Substitutions in a minibinder against a Halocatena DUF7344 domain-containing protein

The starting design was a 77-residue minibinder, modelled with its second and third helices lying against a mostly helical surface of a DUF7344 domain-containing protein from Halocatena.

Target sequence: MTGELTIHTESLRSLPDDTAVFESIINFRRRTMIRYMGQLPPDAAVETSELARVCAAVEQDLPLHKVNHQTYRHAYQAVRQRDIPHLADENVLKRHDRDTITRGKAFPVFIELLGAMDGQLD

Starting binder sequence: DQLEVLERMINILAVFAKDDPDIDEKFKKAIIVYEVYLKFRSKGDDDNTEIAYKLALRVLTNIAKKVIIKKKEKKNQ

Co-folded model of the target and the binder:
Amino acid sequence: MTGELTIHTESLRSLPDDTAVFESIINFRRRTMIRYMGQLPPDAAVETSELARVCAAVEQDLPLHKVNHQTYRHAYQAVRQRDIPHLADENVLKRHDRDTITRGKAFPVFIELLGAMDGQLD
Amino acid sequence: DQLEVLERMINILAVFAKDDPDIDEKFKKAIIVYEVYLKFRSKGDDDNTEIAYKLALRVLTNIAKKVIIKKKEKKNQ
């Protein structure tokens, strides 16, 4: 019974932090990106700029057409430099050339996880 | 069996969660991941079941790591 914990000691040294798992869905922009992609057809491809504009619009409670340039630029930098790399590392999203984004292999699991944690993340 | 592995880890870690709020918070999140695993398993969705299994195992193992570290810190006091 206790051998399982003992057997995993060396594995524990190399395991990634579980923080990275929940950082994929704790962040407001990352939740917004997952929800947005979930409203599209499963094979939909979107540009990084579209995800950034959606994130900025939701953050400011504005229509997409009224998102100001400074808010968009801040969202774009965060989405491109931190959020997409993070979600791609967890296979939630998949990057393609020309900043095109599609669902990754883990997307269905993470959309379910997000739904299950929805009331606990806010 | 994946289910047996996850249930065994959950049962072990539940003991530590009862007496440690930091562990309990992490444990509650792990239970949510385990429930997602059960959902895909019940649907017969083998691919998503495997993904959810690896995620649940990763989260539970990291809690076990935290428990081991806390035990070492108590002995060093």

Binder I32, V33, V36 and F40 on helix 2, with I51, A52, L55 and V59 on helix 3, covered a hydrophobic patch that included target V21, F22, V109, F110, L113 and M117. Binder K39 and R58 formed salt bridges with target E112 and E90, respectively. All structures, and all judgements of stronger, weaker or unchanged binding, were computed rather than measured. Each step modified the current lead, initially the starting design.

1. I32F and F40Y were combined on helix 2, where I32 had touched target A116 and M117, and F40 target P108, V109 and E112. In the calculations, the pair appeared to compromise binding severely and was dropped. No reliable placement on the target emerged. Added bulk or the new hydroxyl may have disturbed the fit, but this step did not separate the two.

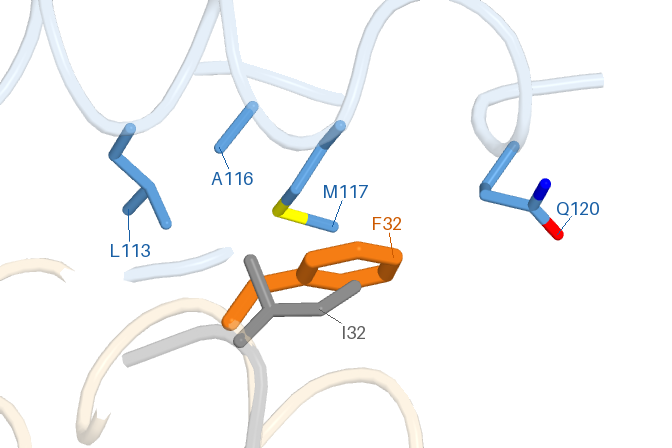
I32F beside target L113, A116, M117 and Q120, with the old side chain gray, the new one orange and target residues blue. Only one of the repeated predictions is pictured each time, with dashes for its possible hydrogen bonds; only those that persist from model to model count as bonds in the text.

2. M9F altered a helix 1 residue without stable target contacts, while V59L lengthened a helix 3 residue resting on target V21 and F22. The variant was predicted to bind far less tightly than the current lead and was set aside. Its position on the target was uncertain. Leucine may have crowded the interface, or phenylalanine the binder's own fold.

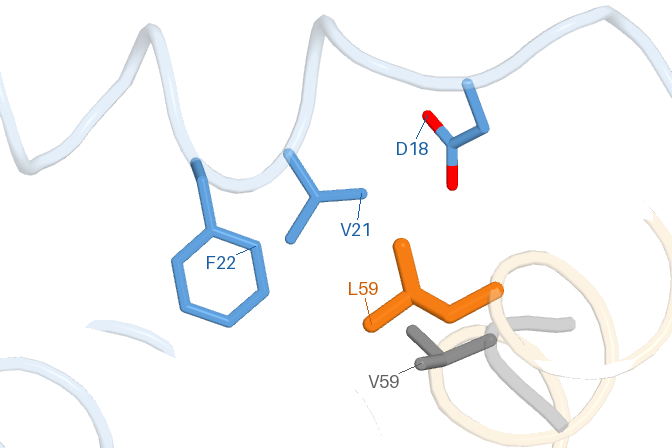
V59L with target D18, V21 and F22.

3. N11S shortened a polar helix 1 residue that made no lasting contact with the target. Carrying it, the binder was essentially unchanged in computed binding, and the current lead stood. Serine did not engage the target either, which probably explained the indifference.

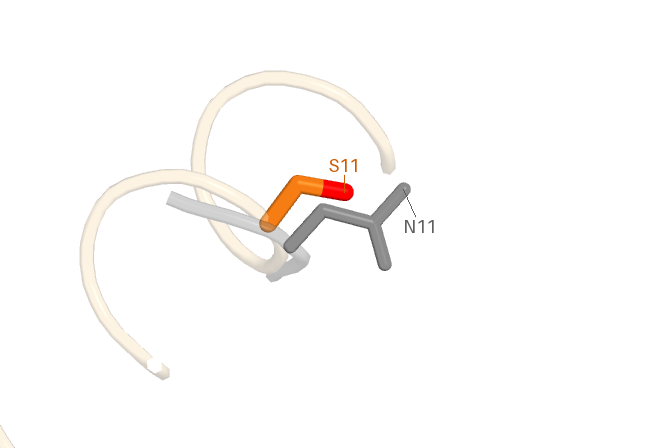
N11S, with no target residue near enough to draw.

4. N62G and K72E both fell on helix 3, where N62 had lain against target D18 and K72 had no regular target partner. The variant was predicted to bind better and became the current lead. Neither new residue held a target contact, so the contacts did not explain the gain. Removal of an awkward amide beside target D18 or the charge reversal could have contributed.

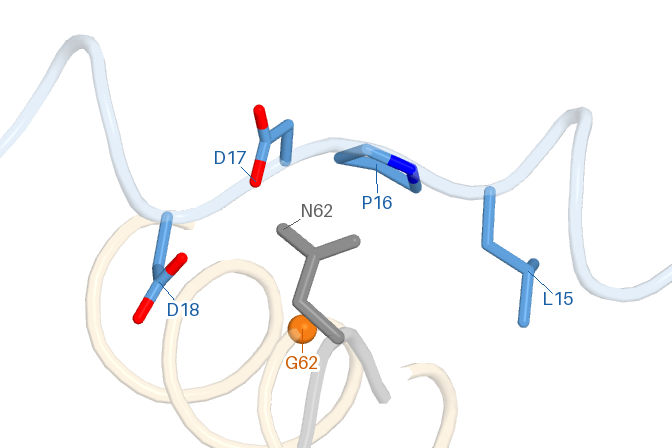
N62G near target L15, P16, D17 and D18.

5. V33Y was paired with E72D. V33, on helix 2, had contacted target F22 and L113, whereas E72 lay outside the interface. The variant showed greatly reduced predicted binding and was discarded. No dependable complex was obtained. Tyrosine in a hydrophobic space fitted to valine seemed the likelier cause, although it was not tested alone.

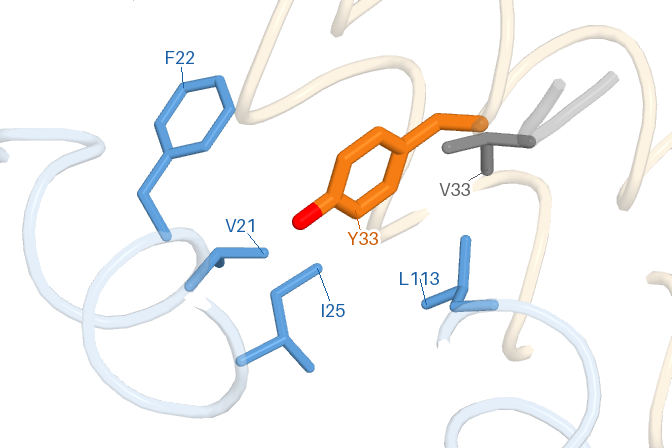
V33Y among target V21, F22, I25 and L113.

6. I51L exchanged isomers at a helix 3 position touching target A106 and V109. In the model, it appeared to weaken binding sharply, and isoleucine was kept. The variant could not be placed with confidence. Because size and hydrophobicity were conserved, the loss suggested a need for isoleucine's shape, which branches next to the backbone at the β-carbon.

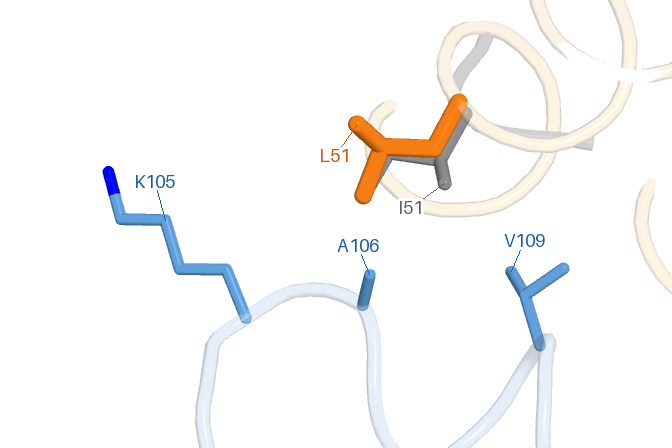
I51L beside target K105, A106 and V109.

7. A52V and R58M were made on helix 3. A52 had sat against target V109, while R58 had touched target P16 and formed a salt bridge with target E90. The variant was expected to bind much less tightly than the current lead and was not retained. Its binding geometry was unresolved. Methionine could not form the salt bridge, and valine may have overfilled the alanine site; either could have accounted for the loss.

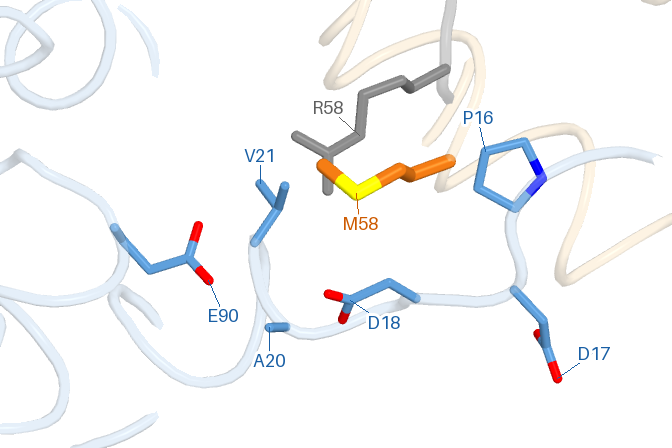
R58M with target P16, D17, D18, A20, V21 and E90.

8. A52L alone enlarged the alanine facing target V109. With it, the binder was heavily impaired in predicted binding, and the current lead remained. No credible bound arrangement was found. Helix 3 probably approached the target too closely here to admit a larger side chain, even a hydrophobic one.

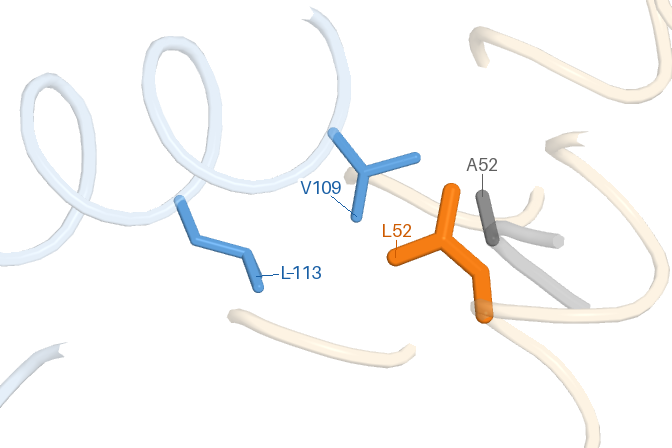
A52L facing target V109 and L113.

9. K39R on helix 2 accompanied T61F on helix 3. K39 had packed against target E112 in a salt bridge, and T61 had touched target L15. The variant was computed to bind about equally and was not adopted. R39 preserved the packing and salt bridge, consistent with either positive side chain serving. F61 only grazed target P16, apparently burying little of its ring.

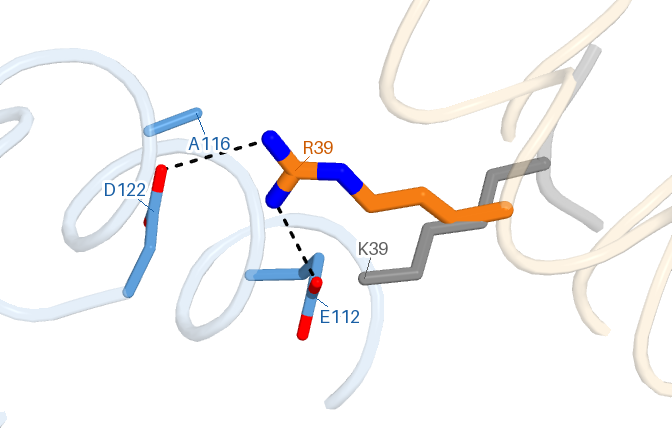
K39R near target E112, A116 and D122.

10. I32F was next made alone, replacing the isoleucine against target A116 and M117. The variant showed improved predicted binding and became the current lead. F32 kept both contacts and also reached target Q120, suggesting room for a broader side chain along this target helix. This pointed to F40Y, or the combination, as the liability in step 1, although the parent designs differed.

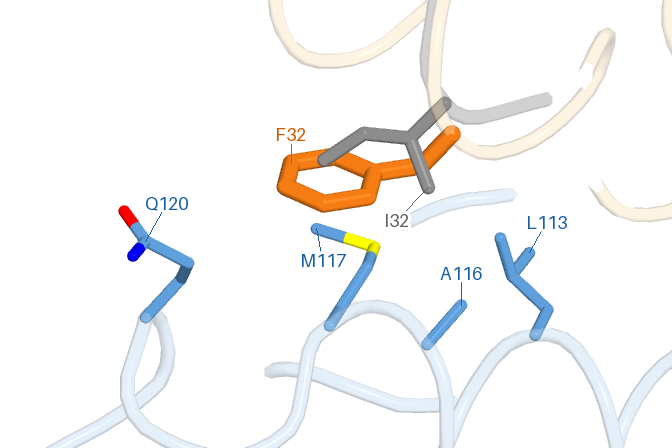
I32F against target L113, A116, M117 and Q120.

11. V36K and L55Y changed both interface helices. V36 had contacted target E112 and L113, and L55 target V21 and F110. Computationally, the pair appeared to damage binding severely and was rejected. No trustworthy contacts could be assigned. Both substitutions brought larger, more polar groups to a mainly hydrophobic surface, where crowding or the cost of burial may have outweighed any attraction between lysine and target E112.

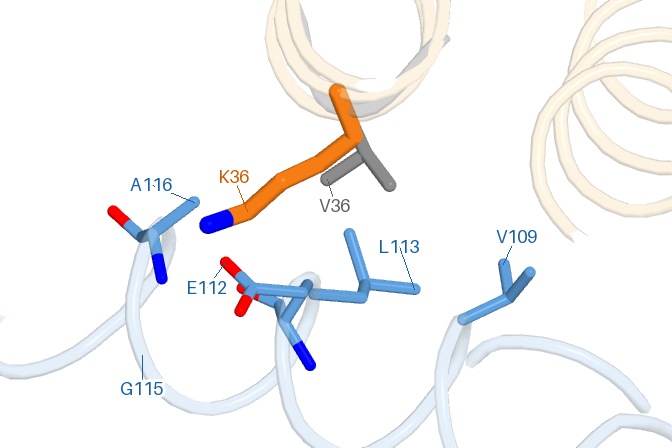
V36K, with the variant overlaid on the earlier design's pose, near target V109, E112, L113 and A116.

12. L55A trimmed the helix 3 leucine that lay on target V21 and F110. Taken alone, it was predicted to make binding less tight than in the current lead, so leucine stayed. A55 still met target V21 but no longer reached target F110, implying that leucine's length supplied useful hydrophobic packing.

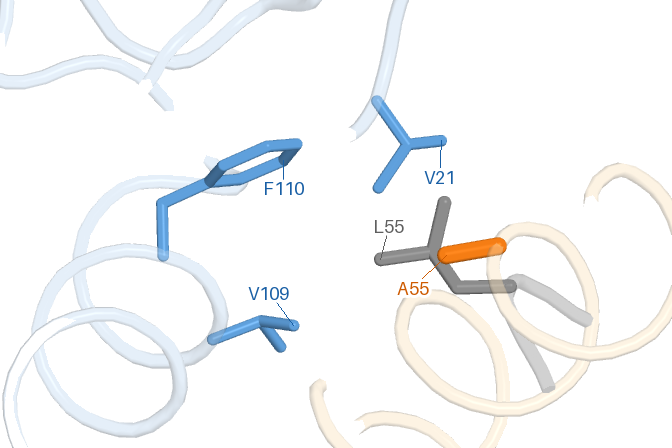
L55A with target V21, V109 and F110.

13. K54A removed the neighbouring helix 3 lysine, which had no persistent target contact. The resulting binder was about level with the current lead in modelled binding and did not replace it. Alanine also stayed clear of the target, so this charge seemed to matter little.

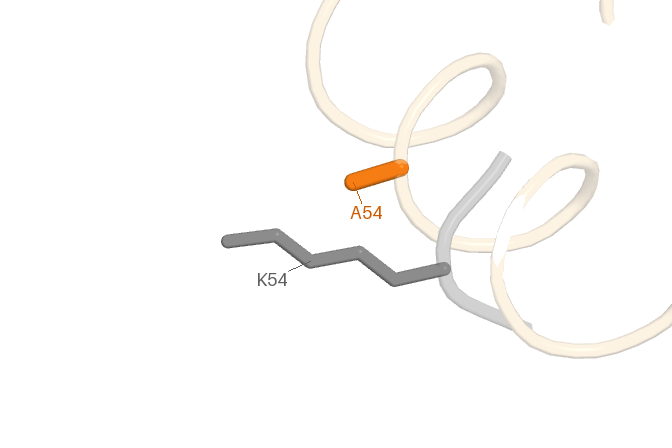
K54A, with no target residue within drawing range.

14. V33N and A52Y replaced the valine against target F22 and L113 and the alanine against target V109. The variant bound far worse, by prediction, and was abandoned. Its placement was unreliable. Asparagine may have buried an unsatisfied amide, while tyrosine probably exceeded the space at position 52, as leucine had seemed to in step 8.

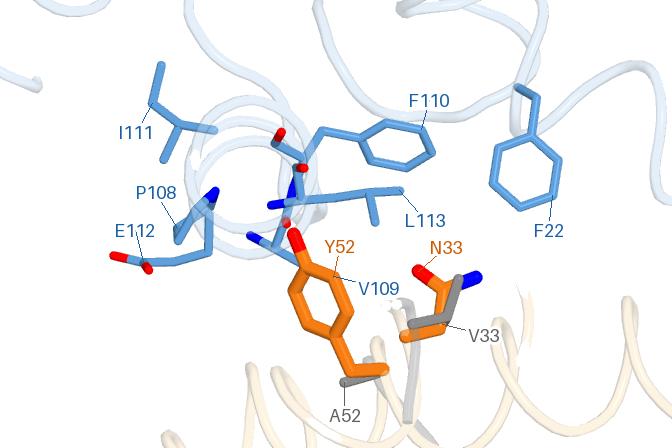
V33N and A52Y, superimposed on the earlier design's pose, with target residues including F22, V109 and L113.

15. K26R on helix 2 and D46E on helix 3 conserved charge at positions that had not consistently touched the target. The variant showed stronger computed binding and became the current lead. R26 formed a salt bridge with target D18, binder I63 also came to rest against that aspartate, and E46 stayed unengaged. Arginine's reach and broad charged group offered a plausible explanation, but neither substitution was isolated.

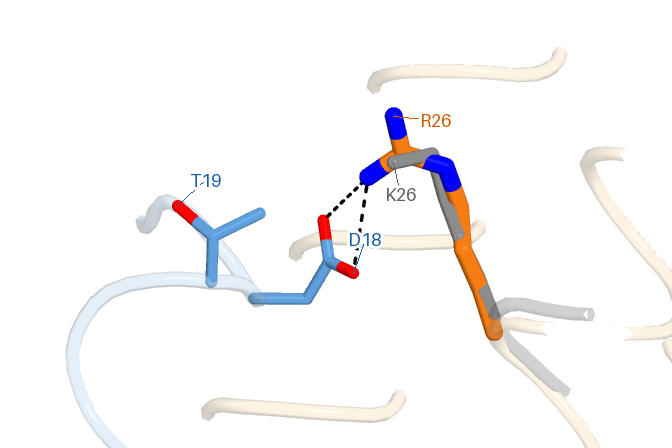
K26R near target D18 and T19.

16. I51T and K66Y were combined on helix 3, where I51 had touched target K105, A106 and V109 and K66 had no stable target partner. The pair appeared neutral in the calculations and was not carried forward. T51 kept target A106 and V109 but lost target K105, and Y66 made no lasting contact. Binder V59 gained target D18, while binder N48 lost target V109. Threonine shares isoleucine's β-branching, which may explain why it was tolerated where leucine was not.

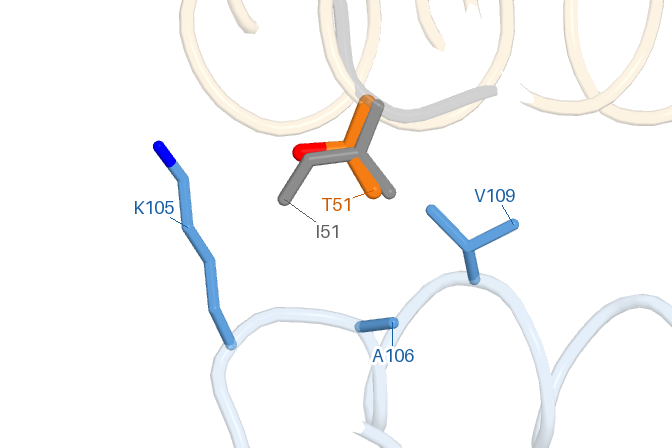
I51T beside target K105, A106 and V109.

The best design overall came from step 15. It carried K26R, I32F, D46E, N62G and K72E and was predicted to bind far better than the starting design, in a confidently modelled complex.

Final binder sequence: DQLEVLERMINILAVFAKDDPDIDERFKKAIFVYEVYLKFRSKGDEDNTEIAYKLALRVLTGIAKKVIIKKEEKKNQ

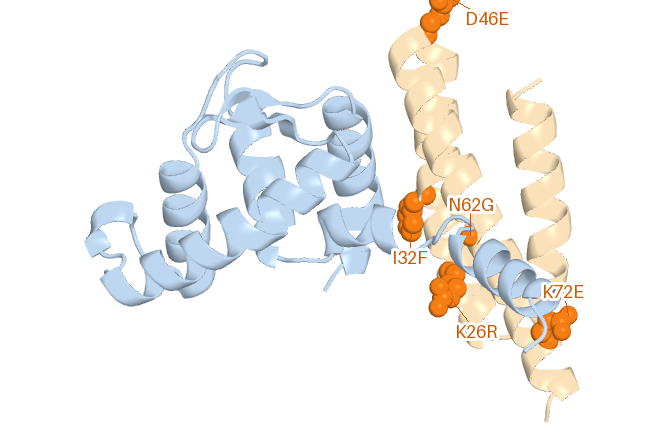
The whole final complex, with the target pale blue, the binder pale orange and side chains differing from the start as orange spheres.

Overall, the predictions favored a closely fitted hydrophobic face on binder helices 2 and 3. It had phenylalanine at 32 over target A116, M117 and Q120, alanine at 52 against target V109, a β-branched residue at 51, and leucine at 55 spanning target V21 and F110. Valines at 33, 36 and 59 and phenylalanine at 40 completed it, although their replacements were tested only in pairs. Around this face, the favored design set positive side chains at 26, 39 and 58 against target D18, E112 and E90, respectively, and carried glycine at 62, gained together with glutamate at 72. The predictions argued against enlarging binder A52, shortening L55 or placing leucine at 51 and, less directly, against putting bulky or polar groups at the valine sites, adding a hydroxyl at 40 or removing the charge at 58.